The chemical problem at this site on the UPF0235 protein HA274_00240, from the TACK group, is that charged and greasy surfaces lie side by side. A helix rich in lysine and arginine runs next to a strand, with aliphatic side chains and polar loops around them, and a binder has to cover the nonpolar parts without stranding the charges. The binder here was a nanobody (VHH) of 121 residues.

Target sequence: MNLVETKDGTIMEVFVKPNQQQFKVALEGEEIVVFSTEEPAKNKANKEIIKELSRLFKTQVELASGATSREKKLAVKGLNKAETERIIRESGR

Starting nanobody: QVQLQESGGGLEQPGGSLRLSCATSGVTLDDYFLGWYRQAPGKQRELVATFLGIVIADYADFVEGRFTISRDNAKNTVYLQMNGLRPEDTAVYYCHADPVYSPDEGDPEYWGQGTQVTVSS

Backbone model:
């Protein structure tokens, strides 16, 4: 699981699967997979991902890199690595 | 209270440049998706450019590398640098602020009043 703790929170690296029936987060092996309901070429997918992950982690989530890529880095504010990992594992069940 | 005020619009020749400014008040810039939309007569309002985080921005395909969104947190101002202007860029340009985190989905978006950009044919 690709998590890097920073001064202000945790950066997570995710892989996005677009055009899914519902939004969810899962672990596929070591990889954090985000299932987005939106089309990949629209700004709506990035906003959906950020807003839904903010709701999941109950804190602000920001896109750090990968705006046009399915591989994205997202900054989860105010959570350490262990807290971030726990929430991902619980949502992946 | 959030307030957005655009400026910098005007009349320009094809291939010319303009820099739009959006002065903000009542916002912490990092808490919002800050962006620019435009609306031409008879068309729906459409995205031009938006921040998706602190540094990362996204652009509509029609921008084709000609426009750059930026911001100055010390001045509470968002900019749109518009280069290579074309007649089809003629529109009213709106500054937009959308909360990044809205726990009840009831937090409002904010719009400026718009600034007219006209590119002669």

All the structures and outcomes below were computed, and none was checked by experiment. Numbering runs sequentially along each chain and follows no antibody scheme.

In the starting model, the nanobody's CDR2 lay against target Glu62, Leu63 and Ala64 on the strand and reached Asn43 and Asn46. CDR1 met target Gln60 and put Phe33 on the helix, while CDR3 supplied Asp98 and Glu105 opposite the helix's positive charges, with Tyr101 at its far end. Each variant was built on the best design so far, which I'll call the template.

Relative to the starting design, Ile54Ala + Glu105Gly made the nanobody a better predicted binder. In CDR2, Ile54 had rested against target Glu62, whereas Ala54 hydrogen-bonded to that residue through its backbone. In CDR3, Gly105 gave up the salt bridge and packing that Glu105 had with target Arg55. That bridge was evidently dispensable in this pairing, and the smaller side chain at 54 may have let the main chain approach the strand, though neither swap was tested alone. This variant became the template.

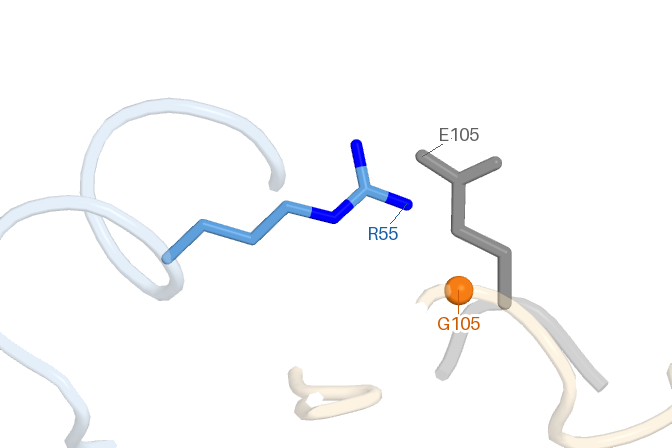
Glu105Gly beside target Arg55, with the old side chain in gray, the new one in orange and target residues in blue, as in all the close-ups. Here and below, any dashes link polar atoms that lie close in one sampled model; the discussion ignores those that don't recur across predictions.

Gly53Asp + Ser102Arg came out unfavorable for predicted binding, and the template stayed. Gly53 in CDR2 had only grazed target Glu62 and Leu63, and Ser102 in CDR3 had grazed Arg55. The variant could not be placed reliably on the target, so there were no new contacts to read. Each swap put a charge near a like charge, and the first also removed a glycine's backbone freedom, so either could have been responsible.

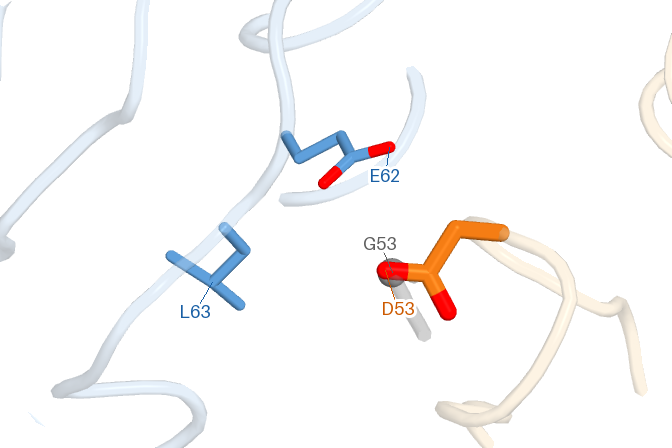
Gly53Asp with target Glu62 and Leu63.

After Asp98Ile + Pro99Tyr, the predicted affinity was much lower, and both swaps were dropped. Asp98 in CDR3 had formed salt bridges with Lys47 and Lys51 on the target helix, while Pro99 only brushed Lys51. Again no trustworthy binding geometry emerged. Isoleucine cannot compensate those lysines, which makes it the obvious suspect, although losing the proline may also have reshaped the loop.

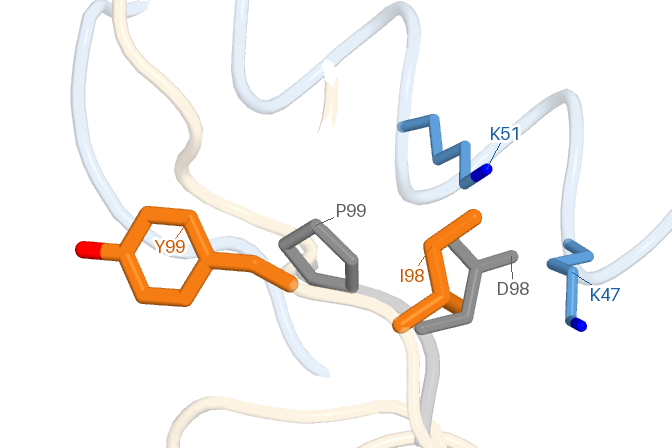
Asp98Ile + Pro99Tyr laid onto the template's pose, with target Lys47 and Lys51.

With Asp31His + Pro99Gln, the nanobody was predicted to rank alongside the template, which was retained. Asp31 in CDR1 had hydrogen-bonded to target Gln60, and His31 kept only a faint contact. Gln99 did as little at Lys51 as the proline had, but the nanobody's Asp107 picked up a salt bridge to that lysine. The gain may have offset the loss, and proline was apparently not essential at 99.

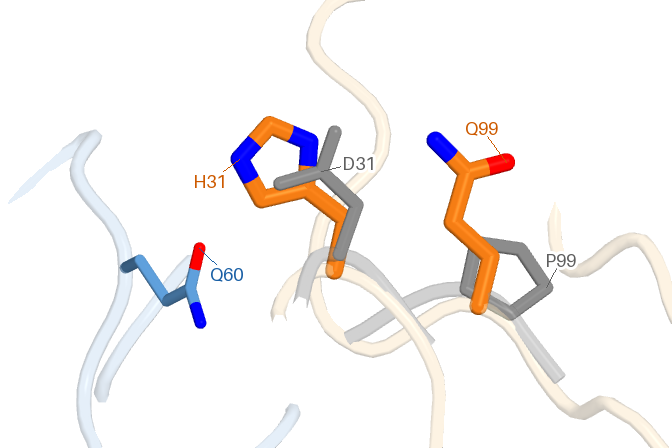
Asp31His + Pro99Gln, with target Gln60.

Compared with the template, Asp30Ser + Ile56Val gave a better binder in the model, and both swaps were carried forward. Ser30 in CDR1 lost the backbone hydrogen bond that Asp30 had made to target Gln60. Val56 in CDR2 covered target Leu63 and Ala64 just as isoleucine had, with one carbon fewer. The contacts don't explain the gain, though they show that valine was large enough for this nonpolar patch.

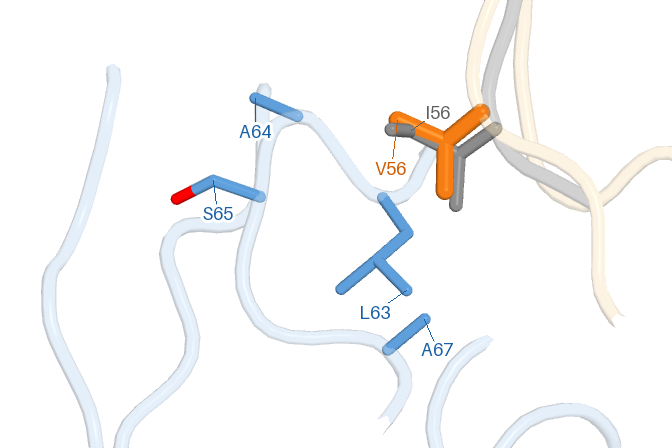
Ile56Val with target Leu63, Ala64, Ser65 and Ala67.

Asp98Ser + Tyr101Phe was strongly unfavorable in the prediction and was discarded. Ser98 lost the bridges to target Lys47 and Lys51, and although the nanobody's Asp107 moved in on Lys51, that was no rescue. Phe101 still lay on target Ser54, Lys58 and Thr59, but traded Arg55 for Gln60. Over in CDR2, Leu52 lost both its packing and its main-chain hydrogen bond with target Leu63. Both variants lacking Asp98 had now done very badly, which suggested that its charge helped seat the whole nanobody, although each carried another swap.

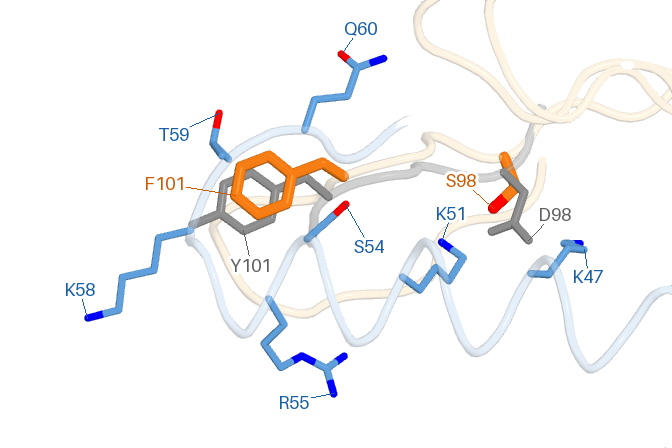
Asp98Ser + Tyr101Phe with target Lys47, Lys51, Ser54, Arg55, Lys58, Thr59 and Gln60.

After Ala54Leu, the computed affinity was lower, so alanine stayed. The backbone hydrogen bond to target Glu62 disappeared, and the leucine hardly reached that residue. This was a single swap, and it echoed the original isoleucine, which also lacked the bond. A bulky side chain here probably kept the CDR2 backbone from settling against the strand.

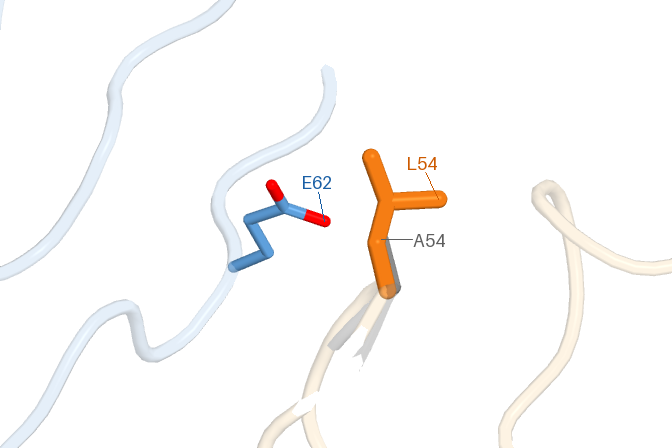
Ala54Leu beside target Glu62.

With Gly53Arg + Asp58Glu, the nanobody was predicted to rank far below the template, and the pair was rejected. Gly53 had sat lightly against target Glu62 and Leu63, and Asp58, also in CDR2, had leaned on Asn43. The variant had no dependable docked structure. Both an acid and a base at 53 had now accompanied that result, hinting at a problem of space or backbone shape more than charge, but the effect of Glu58 could not be separated here.

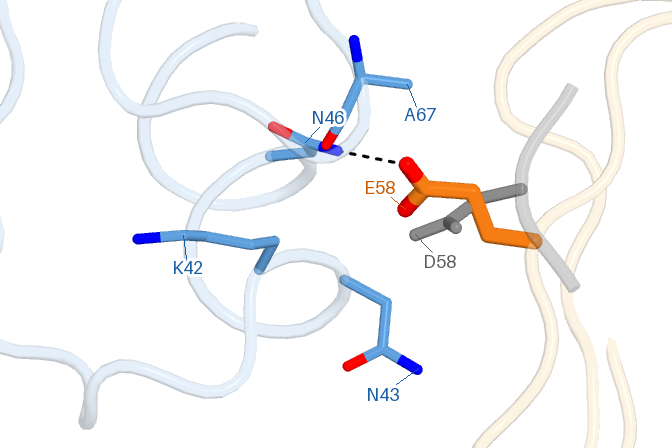
Asp58Glu with target Lys42, Asn43, Asn46 and Ala67.

Against the template, Asp31Leu + Pro99Tyr made a poorer predicted binder and was not kept. Leucine's side chain could not replace the hydrogen bond from Asp31 to target Gln60, and the tyrosine ring found almost nothing to do at Lys51. The nanobody's Asp107 again bridged to Lys51. These contacts resembled those of the neutral Asp31His + Pro99Gln, so the difference may have come from leaving greasier side chains without partners.

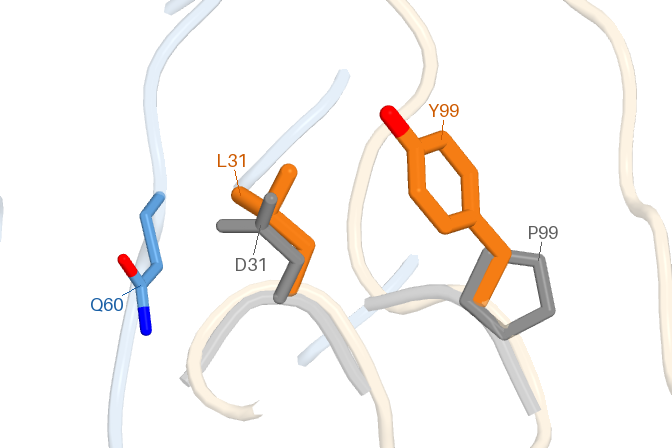
Asp31Leu + Pro99Tyr, with target Gln60.

Val100Ile had essentially no effect on predicted binding, and the template was unchanged. Val100 in CDR3 had packed against target Gln60, whereas isoleucine made glancing contacts with Ile50, Lys51, Ser54, Gln60 and Val61. There seemed to be room for the extra carbon between helix and strand, but no snug fit in this setting.

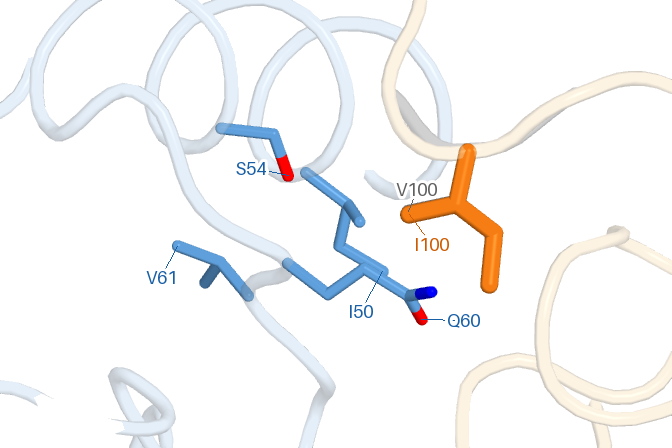
Val100Ile with target Ile50, Ser54, Gln60 and Val61.

After Val56Ile + Pro99Trp, the modelled affinity fell, and neither swap was adopted. Ile56 covered the same target Leu63 and Ala64 as valine, and Trp99 merely skimmed Lys51, which again paired with the nanobody's Asp107. The notable loss was the backbone hydrogen bond from Ala54 to target Glu62. That bond had coexisted with Ile56 earlier, so the isoleucine alone was an unconvincing explanation.

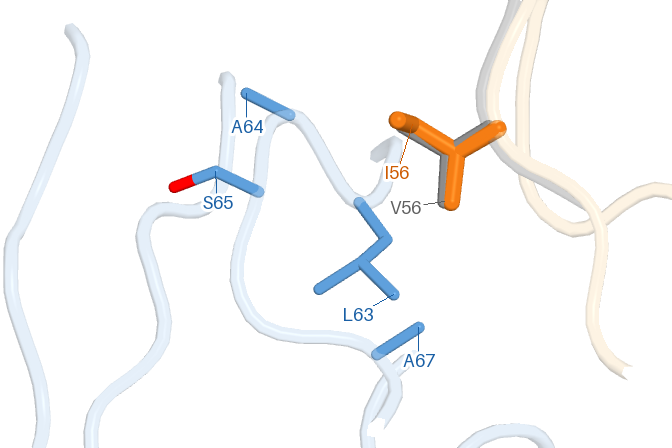
Val56Ile with target Leu63, Ala64, Ser65 and Ala67.

With Ala54Asn + Pro99Glu, the nanobody likely ranked below the template in computed binding, so the template stood. Asparagine, like leucine, lost the backbone bond to target Glu62, suggesting that size mattered more than polarity at 54. Glu99 might have been expected to pair with target Lys51, but it stayed marginal and the nanobody's Asp107 made that bridge. A complementary charge nearby did not guarantee a contact.

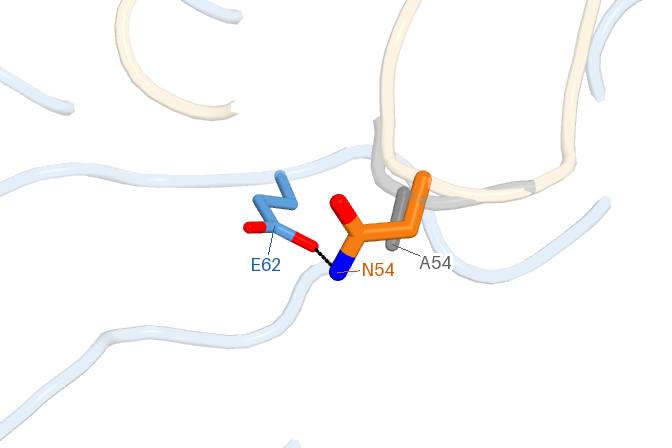
Ala54Asn beside target Glu62.

Relative to the template, Tyr101Val produced a weaker predicted binder and was set aside. The tyrosine had spread across target Ser54, Arg55, Lys58 and Thr59, where the helix runs into a loop, and valine reached only Ser54. New packing between the nanobody's Thr50 and target Lys47 did not make up for it. This shallow stretch seemed to need a broad side chain that could lie along the carbon stems of arginine and lysine.

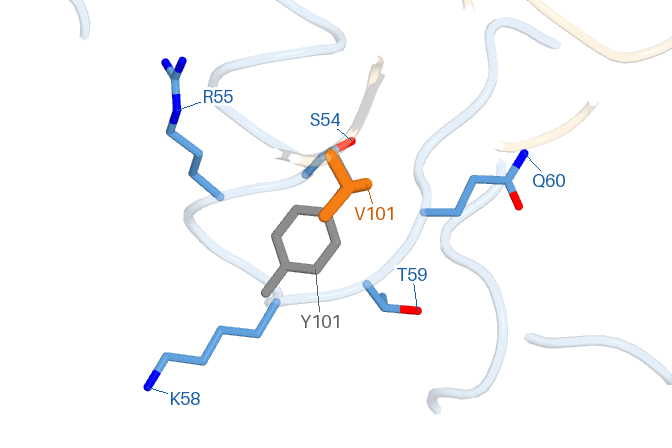
Tyr101Val with target Ser54, Arg55, Lys58, Thr59 and Gln60.

Ser30Asp + Gly105Ile was computed to be unfavorable, leaving Ser30 and Gly105 in place. Restoring the aspartate did not restore its old hydrogen bond to target Gln60, and Ile105 lost even the glycine's slight contact with Arg55. An exposed hydrophobe or a stiffer CDR3 could have been the cost, but such small contact changes don't settle it.

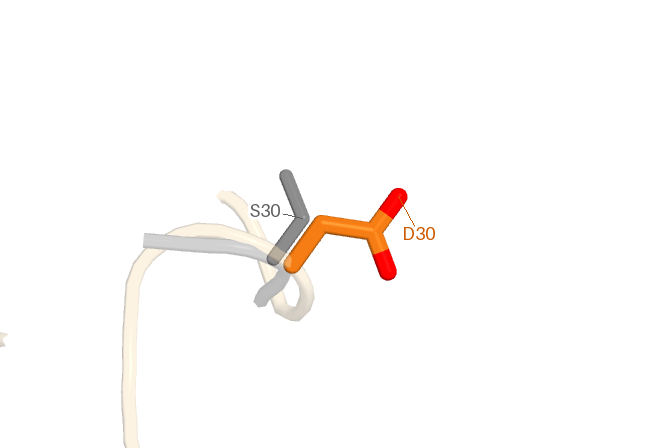
Ser30Asp, with no target residue close enough to be drawn.

After Asp58Glu, the predicted affinity was higher, and this variant became the template. Asp58 had simply packed against target Asn43. Glutamate kept that packing and added hydrogen bonds to the backbone of Asn43 and to Asn46. The charge was unchanged, so the extra methylene presumably brought the carboxylate within reach of those donors. The result also pointed to Arg53 as the trouble in the earlier Gly53Arg + Asp58Glu variant.

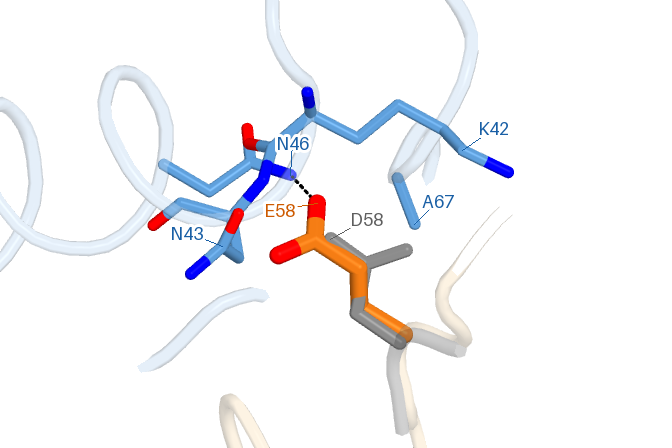
Asp58Glu with target Lys42, Asn43, Asn46 and Ala67.

With Phe33Leu + Val100Ile, the nanobody was predicted to rank above the template, and it took over that role. Leu33 in CDR1 held on to target Lys47 and Ile50 but released Lys51, and the nanobody's Thr50 came to rest on Lys47. Val100 had only loose contacts in the preceding template, whereas Ile100 packed on target Gln60 and Glu62 and made a backbone hydrogen bond to Ser54. Since Val100Ile alone had been neutral, the smaller residue at 33 may have let it settle in, although Glu58 had also arrived in the meantime.

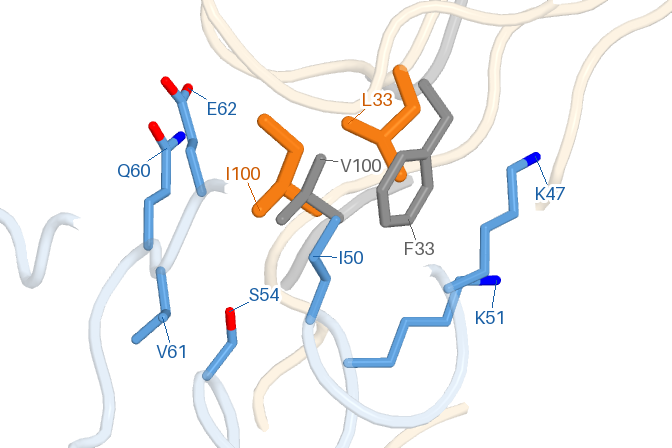
Phe33Leu + Val100Ile with target Lys47, Ile50, Lys51, Ser54, Gln60, Val61 and Glu62.

Compared with that template, Leu52Ile + Gly53Thr made a far poorer predicted binder and was not taken up. Leu52 had packed on target Asn46, Ile50 and Leu63 while pairing its main chain with that of Leu63, and Gly53 lay just beside it. The variant yielded no convincing complex. Adjacent beta-branched residues could have distorted this closely fitted stretch of CDR2, and every variant replacing Gly53 had lost a reliable pose, though always with an accompanying swap.

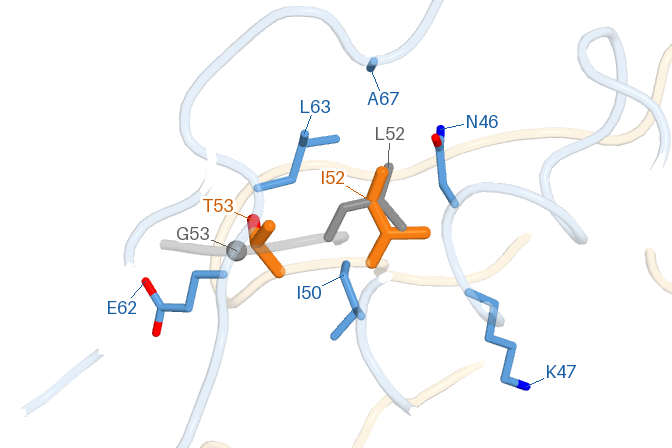
Leu52Ile + Gly53Thr with target Asn46, Lys47, Ile50, Glu62, Leu63 and Ala67.

The best design overall therefore carried Asp30Ser + Phe33Leu + Ile54Ala + Ile56Val + Asp58Glu + Val100Ile + Glu105Gly. It was predicted to bind far better than the starting nanobody, with a confidently modelled interface.

Final nanobody: QVQLQESGGGLEQPGGSLRLSCATSGVTLSDYLLGWYRQAPGKQRELVATFLGAVVAEYADFVEGRFTISRDNAKNTVYLQMNGLRPEDTAVYYCHADPIYSPDGGDPEYWGQGTQVTVSS

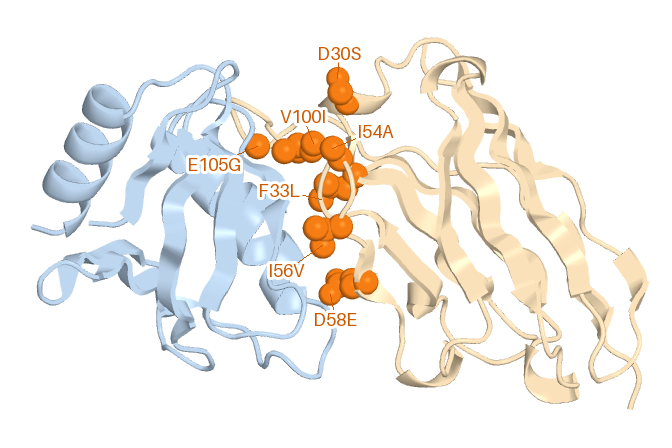
The whole final complex, with the target in pale blue, the nanobody in pale orange and the side chains that differ from the start as orange spheres.

Along the target strand, the predictions favored a close-fitting CDR2: Leu52 against target Ile50 and Leu63, glycine at 53, a small Ala54 whose backbone could bond to Glu62, and Val56 over Leu63 and Ala64. On the helix, they favored Asp98 for target Lys47 and Lys51, a glutamate at 58 long enough to reach Asn46, and a broad Tyr101 across Ser54 to Gln60. The nanobody's Leu33 and Ile100 did well as a pair, Asp31 supplied a hydrogen bond to target Gln60, and Leu47 and Thr50 added packing on target Asn43 and Lys47.

The same predictions argued against removing the charge at nanobody position 98, adding a side chain at 53, enlarging 54 or shrinking 101. No variant that replaced Pro99 improved on its template, even with the extra bridge from Asp107, and the bridge from position 105 to target Arg55 could be spared.